Interviewer: What chemical problem does this site pose?

Designer: The target, a 3-keto-disaccharide hydrolase domain-containing protein from Phragmitibacter flavus, presents hydrophobic side chains among acidic loops. An antibody Fv has to cover the greasy patches while leaving nearby carboxylates either water or a polar partner.

Interviewer: The target sequence is: MIKFAAFLLLFGIASVQAESKSFEFNFDDWPEGQPKEEAFVVDGKFSITAKDGNKALVAEVGELVEACVLLGDSARGSASIQAKVFSSRKGRSLPRYSIGVHGQSGYRLVVAPAQKQLQLTKSDEVVKSVPLEWPNEAWFHVKLEVKQLGEKQWTITAKAWADGVEEPTEGQMVHEDATLRGQGKCSLWATPYSGTPIYFDDVKIAISLE

The starting Fv is: VH: DVQLQESGPSLVKPSQTLSLTCSVTGDSVGTNYYSWIRKFPGNRLEYMGYVFYDGKAFYNPSLKSRISITRDTSKNQYYLDLNSVTTEDTATYYCANGTLAYWGQGTLVTVSA VL: DIVLTQSPATLSVTPGNSVSLSCRASQSIGSTLHWYQQKSHESPRLLIKAAKLLESGIPSRFSGSGSGTDFTLSINSVETEDFGMYFCQQSYTGLRTFGGGTKLEIK

A model of the two together, with the target as the first chain:
């Protein structure tokens, strides 16, 4: 950082940014079968399998209500996770899945087709929801960002959009939080009980190192 | 945050139905899933099953012919019914959330003539 | 069914000493193994999630290790409040199962 840089040079060269680290998981170099240890499975059974010519992380069908896997490194500050998710109904049984930040008790963005809602949860409590149009038998994009703007100033932004559509510039849910103290890895969640496999691919994670 | 409390009879006669209620606060039985577990004399724990937020249930196969787990979202409660009990069903019964992170205090149910 | 075998059944220890408790699964379950403590007249308390993730509020003298079929709970410098029952539990399948327990008692 150059302390003496002119105002224009500071914005162009020496702008102060929190250090960040990013992770990308497309699973293409992962063997089929049991996922690598980078996918830290907390509950249930996940596998790597081919889907539409690419490898994906799959929450396998089973009797377990909810499976969970942790990805990336633990973070206390700003964190974001984005993924594309393929899911299908089985008759009247609808899938449910989510992405999360700051461990298992942090914020989650929940795709809940049975409730026709996209939900934002904090410690498993719904804090905001909006109507959802969930695409059966199609990829669907989800993004959750928790951004620390100050010591007690946090903005949570959630987006969901159809495959083949550009990422929205604005969040479908924006939530302010003054008391966030969460810490942990980002997460993927799925409901094996719903009767169809749920595929995750193109997972992108960014975390603040401070 | 999430609190669970079991209620129901402490004594049940053989061949009758054991019925218990779990009252949940700080979370919704309509948006999450909830479990029943029992602990036998001698400290053996047995997972009995769960009810899912849509009302579907999973049951331990060893109990499948006798067990029913249901819920009432308007009261934020869920229930255990165990039919045709014997003295071998004497145990402390716990309700718990789906991840088994939050447990009720437990209620001892004795099956005796 | 996935059977979890805990050993030893009883472990006598002088406070201040360290102990290790074993849980062995009848098949590979990856890291989907959790540890609970239950003291007399209390409900089970989650200590460790997913083999090695320490729950919030649990003292750092507790730690977990292992994957696949062999898992260990370690207590470094046992304190008097640590005496009681310890159970392992798996969430690999919908039918959760528990180990038979290890009783930790004062020597």

Designer: Numbering runs sequentially along each chain, and binder residues are labelled heavy or light. All structures and outcomes here are computed predictions about the interface, not measurements.

Interviewer: The first candidate is heavy Y53M with light Y92H. Heavy Y53 rests against target R96 and Q115, and light Y92 against target K45. Does the pair leave binding unchanged?

Designer: No, predicted binding goes far down, and no reliable pose emerges. Either tyrosine may supply important packing, but I cannot separate them. The start remains the running best.

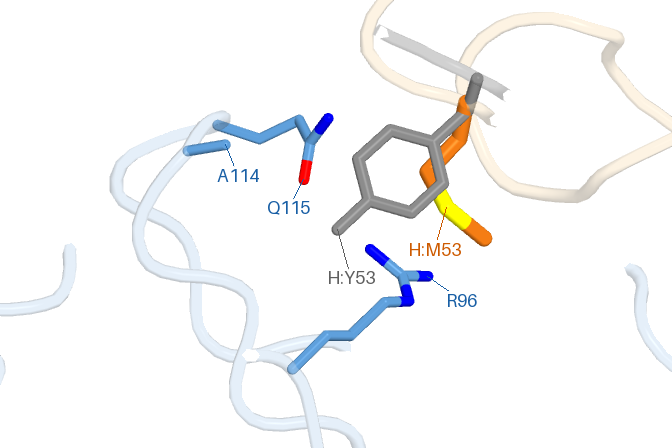
Heavy Y53M near target R96, A114 and Q115, with the old side chain gray, the new one orange and target residues blue. Each close-up shows one of several predicted models, with close polar atoms joined by dashes; a bond that most other predictions lack is treated as absent in the text.

Interviewer: Light S91 hydrogen-bonds to target D43 and, backbone to backbone, to target G44. Is light S91D deleterious?

Designer: Yes, it is predicted to be severely so. The placement is uncertain, but a carboxylate beside target D43 would plausibly turn a hydrogen bond into repulsion.

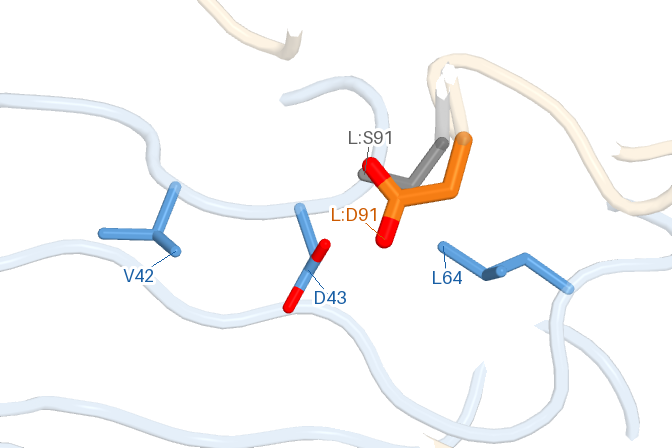
Light S91D, overlaid on the earlier pose, with target V42, D43 and L64.

Interviewer: Heavy N32 only grazes target D124. Suppose heavy N32R is introduced. What happens to binding?

Designer: It is predicted to improve. The arginine lies against target D124 and forms a salt bridge with target E66, which probably outweighs the like charge of nearby target R108. This becomes the running best.

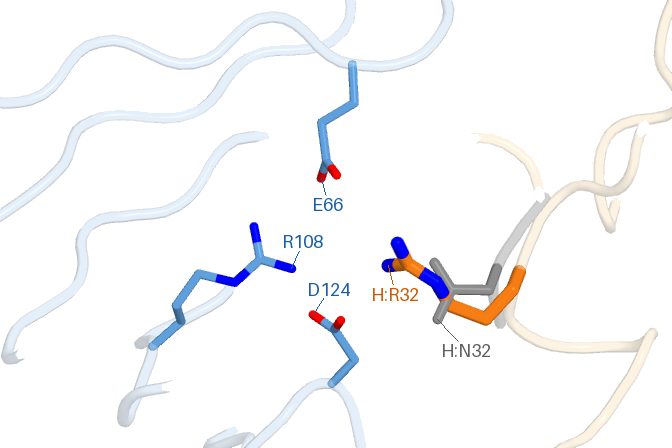
Heavy N32R with target E66, R108 and D124.

Interviewer: Heavy R32H with light Y92Q replaces that bridging arginine and the ring against target K45. In what direction, if any, does binding move?

Designer: Sharply downward in the prediction, with no dependable pose. Histidine is shorter and mostly neutral, so it probably loses the salt bridge, though the light mutation may also contribute.

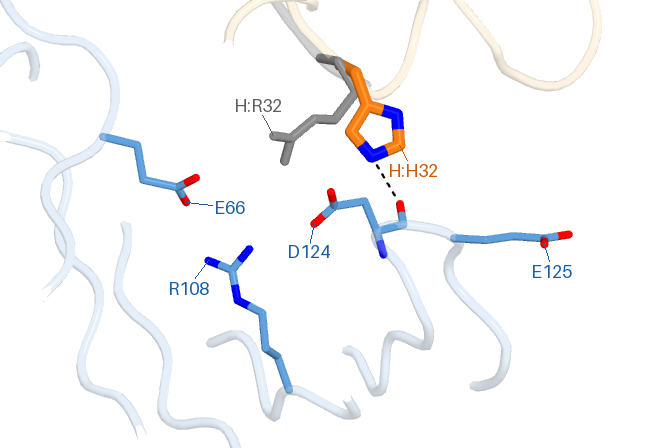
Heavy R32H with target E66, R108, D124 and E125.

Interviewer: Heavy Y33 contacts target V65, and heavy F58 contacts target E63. Does heavy Y33F/F58Y do anything to binding at all?

Designer: Yes, it weakens predicted binding. Heavy F33 now meets target E66, while heavy Y58 stays against target E63. One hydroxyl is removed and another added, and the contacts do not reveal which matters.

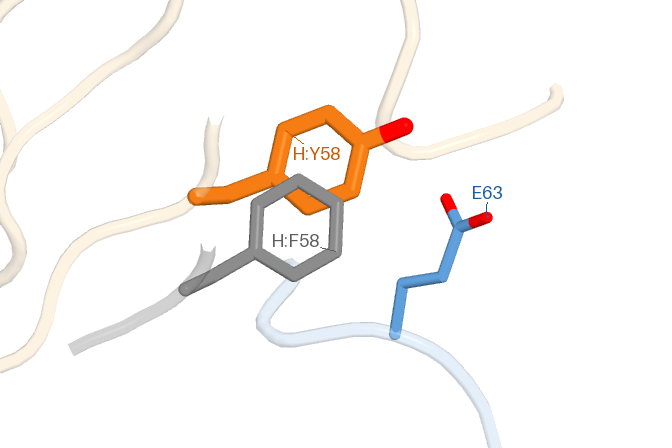
Heavy F58Y with target E63.

Interviewer: Heavy F58W with light L53D changes residues touching target E63 and F40, respectively. What is the predicted effect?

Designer: Negative, and strongly so. No trustworthy pose results. Aspartate is a poor partner for a phenyl ring, and tryptophan may be too bulky, so either could be responsible.

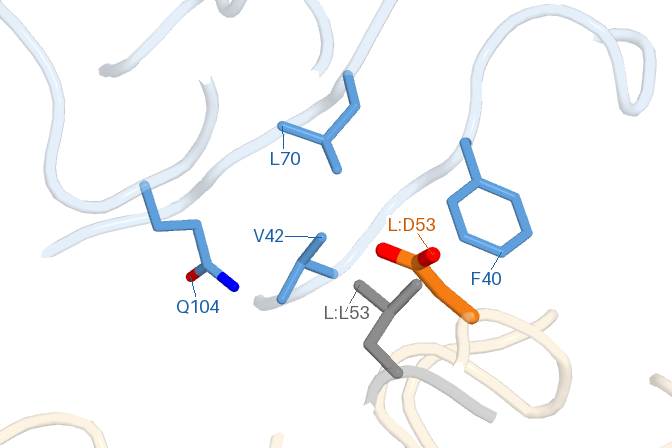
Light L53D with target F40, V42, L70 and Q104.

Interviewer: Heavy R32N/F58Y changes the arginine paired with target E66 and the ring beside target E63. Does that leave binding unchanged?

Designer: No, computed binding goes down. Heavy N32 merely brushes target D124, while heavy Y58 keeps the contact with target E63. The missing salt bridge is a likely cause, though the tyrosine may share the blame.

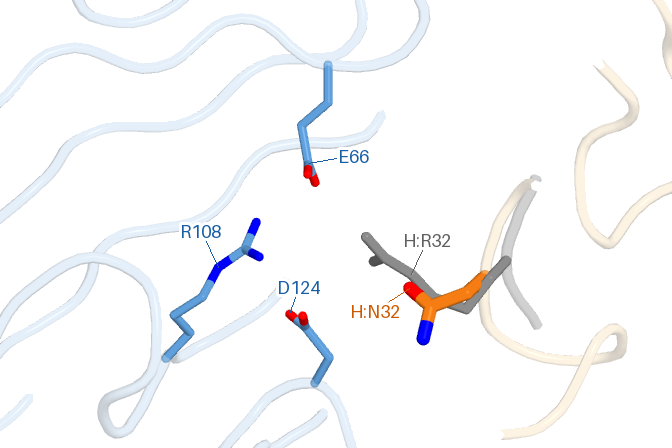
Heavy R32N with target E66, R108 and D124.

Interviewer: Light S31 hydrogen-bonds to the backbone of target V41. Is light S31Y deleterious?

Designer: Yes, it is predicted to be deleterious. The ring lies against target E37 and F40, but in this setting the packing apparently does not repay the lost hydrogen bond.

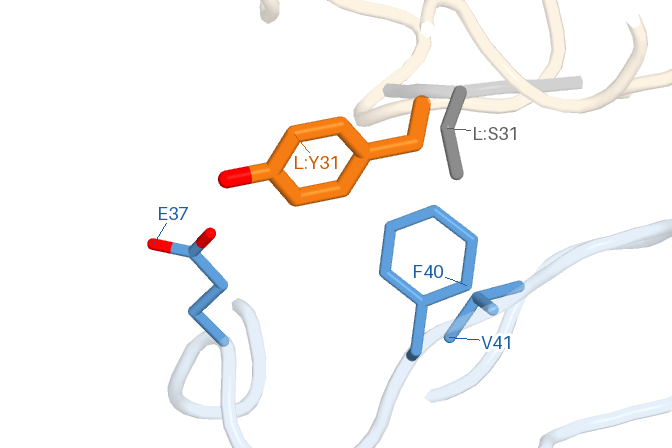
Light S31Y with target E37, F40 and V41.

Interviewer: Light A50 sits against target F40 and V42. Suppose light A50V is introduced. What happens?

Designer: Binding is expected to weaken greatly, and the complex has no convincing arrangement. Alanine probably fills the available space, leaving no room for a branched side chain.

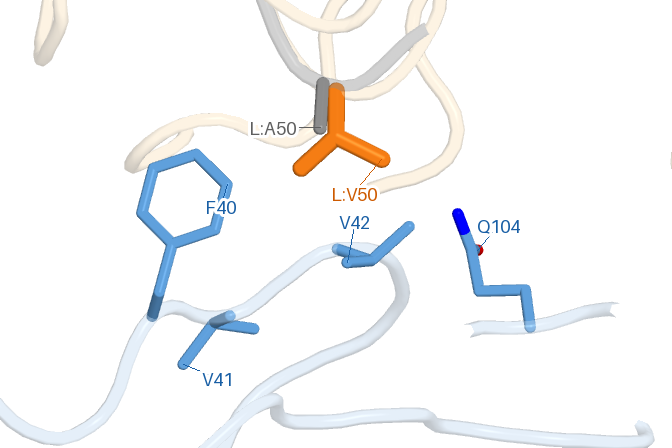
Light A50V, overlaid on the earlier pose, with target F40, V41, V42 and Q104.

Interviewer: Heavy Y33S/F58D replaces the rings against target V65 and E63. Which way, if any, does binding move?

Designer: Far downward, as modelled. Heavy S33 has no consistent contact, heavy D58 puts negative charge near target E63, and heavy Y53 loses a hydrogen bond to target R96. Lost packing and repulsion could both contribute.

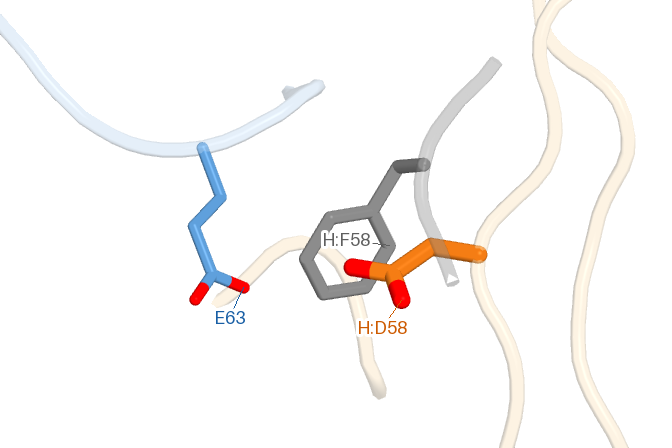
Heavy F58D with target E63.

Interviewer: Heavy F52 touches target V65 and Y193, and light S31 bonds to the backbone of target V41. Does heavy F52I with light S31Y do anything to binding?

Designer: Yes, it greatly strengthens predicted binding, and both mutations join the running best. Heavy I52 keeps contact with target Y193, which heavy Y33 and F58 now also meet. Light Y31 covers target E37 and F40, this time hydrogen-bonding to that glutamate. Since light S31Y alone is unfavorable, the smaller heavy residue may let the interface settle differently. How heavy F52I fares alone is unknown.

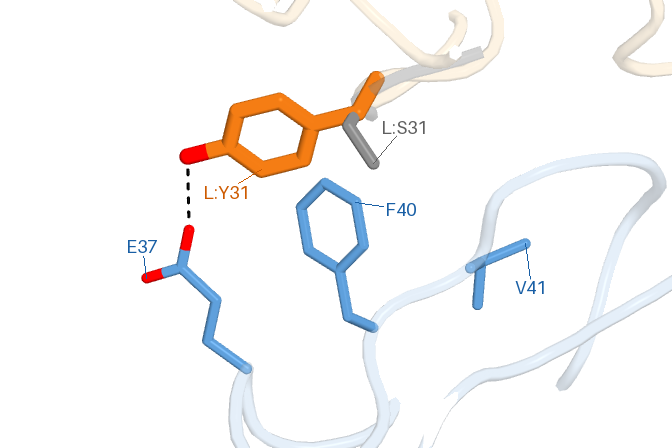
Light S31Y with target E37, F40 and V41.

Interviewer: Light Y31F/Y92W changes that tyrosine bonded to target E37, plus the one that touches target K45 and pairs with its backbone. What is the predicted effect?

Designer: Negative, by a wide margin. Both new rings keep their packing partners, but both hydrogen bonds disappear. Phenylalanine lacks the hydroxyl for target E37, which may explain part of the loss.

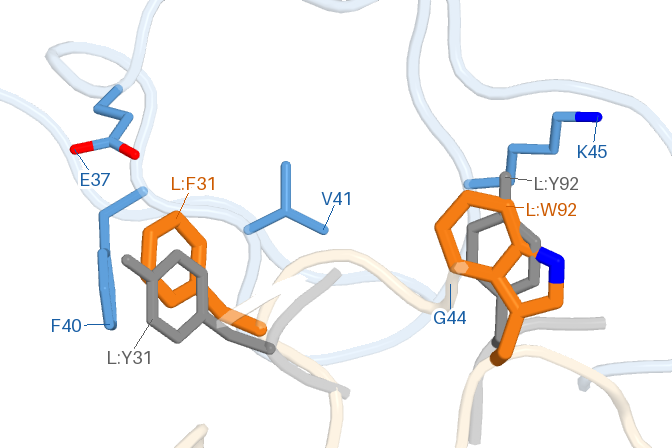
Light Y31F/Y92W with target E37, F40, V41, G44 and K45.

Interviewer: Heavy F58 now rests on target Y193, and heavy G98 hardly reaches target V65. Does heavy F58Y/G98M leave binding unchanged?

Designer: No, modelled binding falls steeply. Heavy Y58 only skims target E63 and Y193, heavy M98 grazes target L64, and light R96 loses its contact with that leucine. The added bulk may disturb neighboring packing.

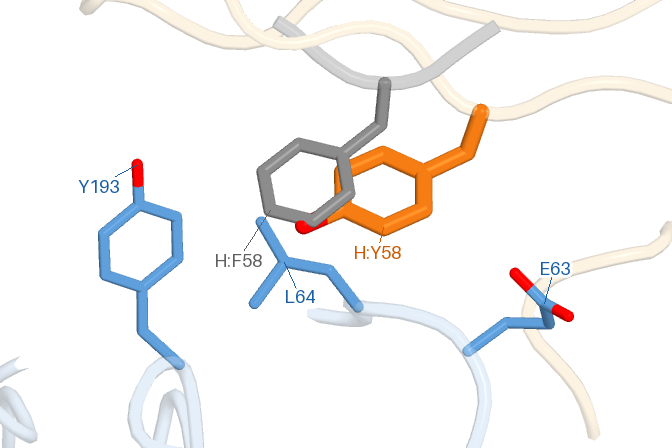
Heavy F58Y with target E63, L64 and Y193.

Interviewer: Is heavy G98N alone, at that glycine near target V65, deleterious?

Designer: Yes, highly deleterious in the prediction. Asparagine still scarcely meets target V65, while light R96 loses its salt bridge to target D43 and its packing with target L64. Glycine's small size or backbone freedom may keep the surrounding loops in place.

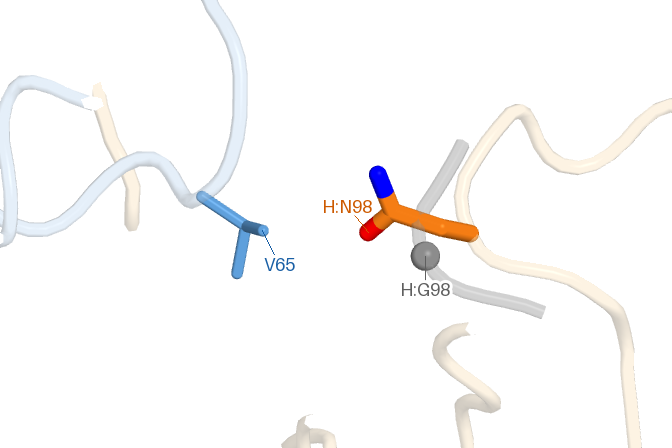
Heavy G98N with target V65.

Interviewer: Heavy Y50 touches target V65 and bonds to the backbone of target E63, while heavy F58 meets target Y193. Suppose heavy Y50E/F58L is introduced. What happens?

Designer: Binding is predicted to improve, and this becomes the running best. Heavy E50 retains contact with target V65, while heavy L58 lightly brushes target E63, L64 and V65. Heavy Y33 gains a hydrogen bond to target E66, and heavy I52 reaches target V65, although light R96 loses its salt bridge. Smaller side chains may help their neighbors fit, but neither mutation earns the credit alone.

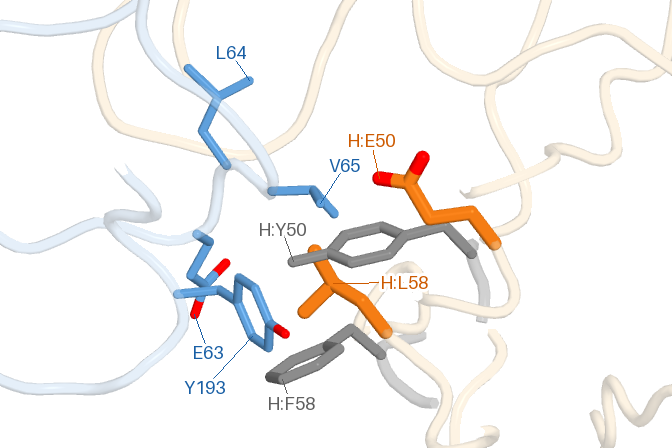
Heavy Y50E/F58L with target E63, L64, V65 and Y193.

Interviewer: Light T93 touches target K45 and shares a backbone hydrogen bond with target E63. In what direction, if any, does light T93V move binding?

Designer: Predicted binding stays about where it is. Valine has a similar shape and keeps both contacts, suggesting the hydroxyl is dispensable. The running best retains threonine.

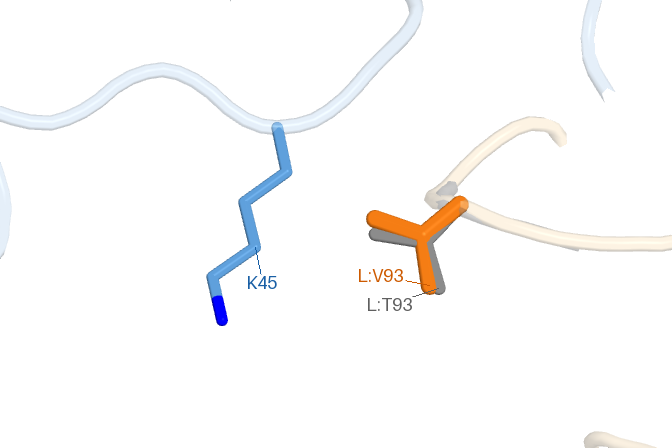
Light T93V with target K45.

Interviewer: Heavy T31 grazes target V126, and light L53 lies against target F40. Does heavy T31S with light L53D do anything to binding?

Designer: Yes, it greatly weakens predicted binding. Heavy S31 bonds to the backbone of target D124, but light D53 finds no lasting partner, and heavy Y33 and Y53 lose their hydrogen bonds to target E66. Both candidates containing light L53D fare badly, which suggests a cost to uncovering target F40, though neither isolates it.

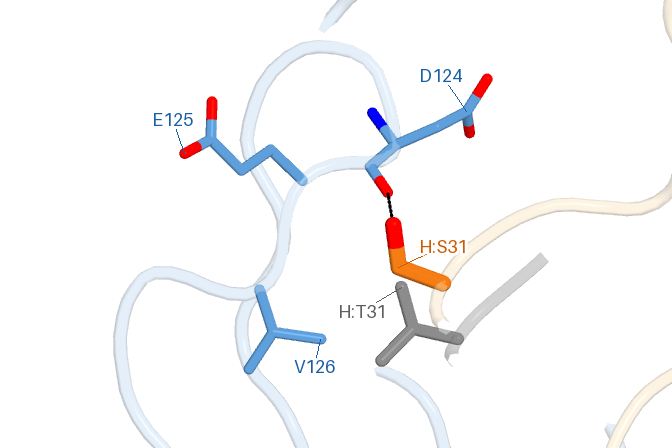
Heavy T31S with target D124, E125 and V126.

Interviewer: Which design is best overall?

Designer: The one carrying heavy N32R/Y50E/F52I/F58L and light S31Y. It has a confidently modelled interface and is predicted to bind far better than the start.

Its sequence is: VH: DVQLQESGPSLVKPSQTLSLTCSVTGDSVGTRYYSWIRKFPGNRLEYMGEVIYDGKALYNPSLKSRISITRDTSKNQYYLDLNSVTTEDTATYYCANGTLAYWGQGTLVTVSA VL: DIVLTQSPATLSVTPGNSVSLSCRASQSIGYTLHWYQQKSHESPRLLIKAAKLLESGIPSRFSGSGSGTDFTLSINSVETEDFGMYFCQQSYTGLRTFGGGTKLEIK

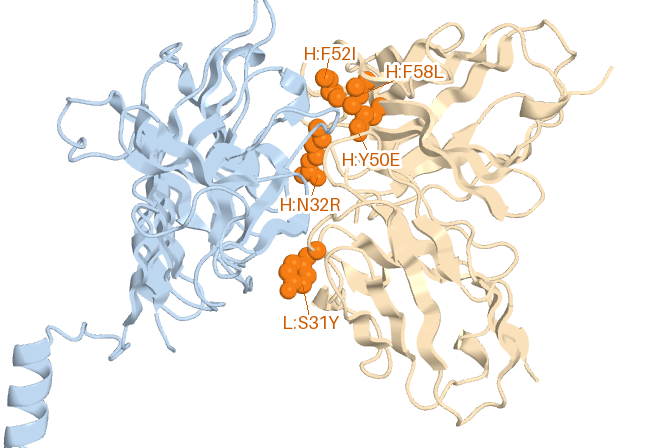
The whole final complex, with the target pale blue, the binder pale orange and side chains that differ from the start as orange spheres.

Interviewer: What does this target want from a binder?

Designer: Around target F40, the predictions favor a small light A50 and probably a hydrophobic light L53. Light Y31 adds packing and a hydrogen bond to target E37, but its benefit appears only alongside heavy F52I. Target D43 is met by polar light H34 and S91 and positive light K49. Beside target K45, tyrosine remains the safest choice at light 92, while light 93 accepts threonine or valine.

On the heavy side, the predictions favor arginine at 32 near target E66 and D124, tyrosines at 33 and 53 that bond to target E66, and isoleucine at 52 against target V65 and Y193. They also favor the smaller heavy E50 and L58 as a pair, and glycine at heavy 98. They argue against enlarging light 50 or heavy 98, against aspartate at light 91 and, less certainly, against aspartate at light 53 or heavy 58.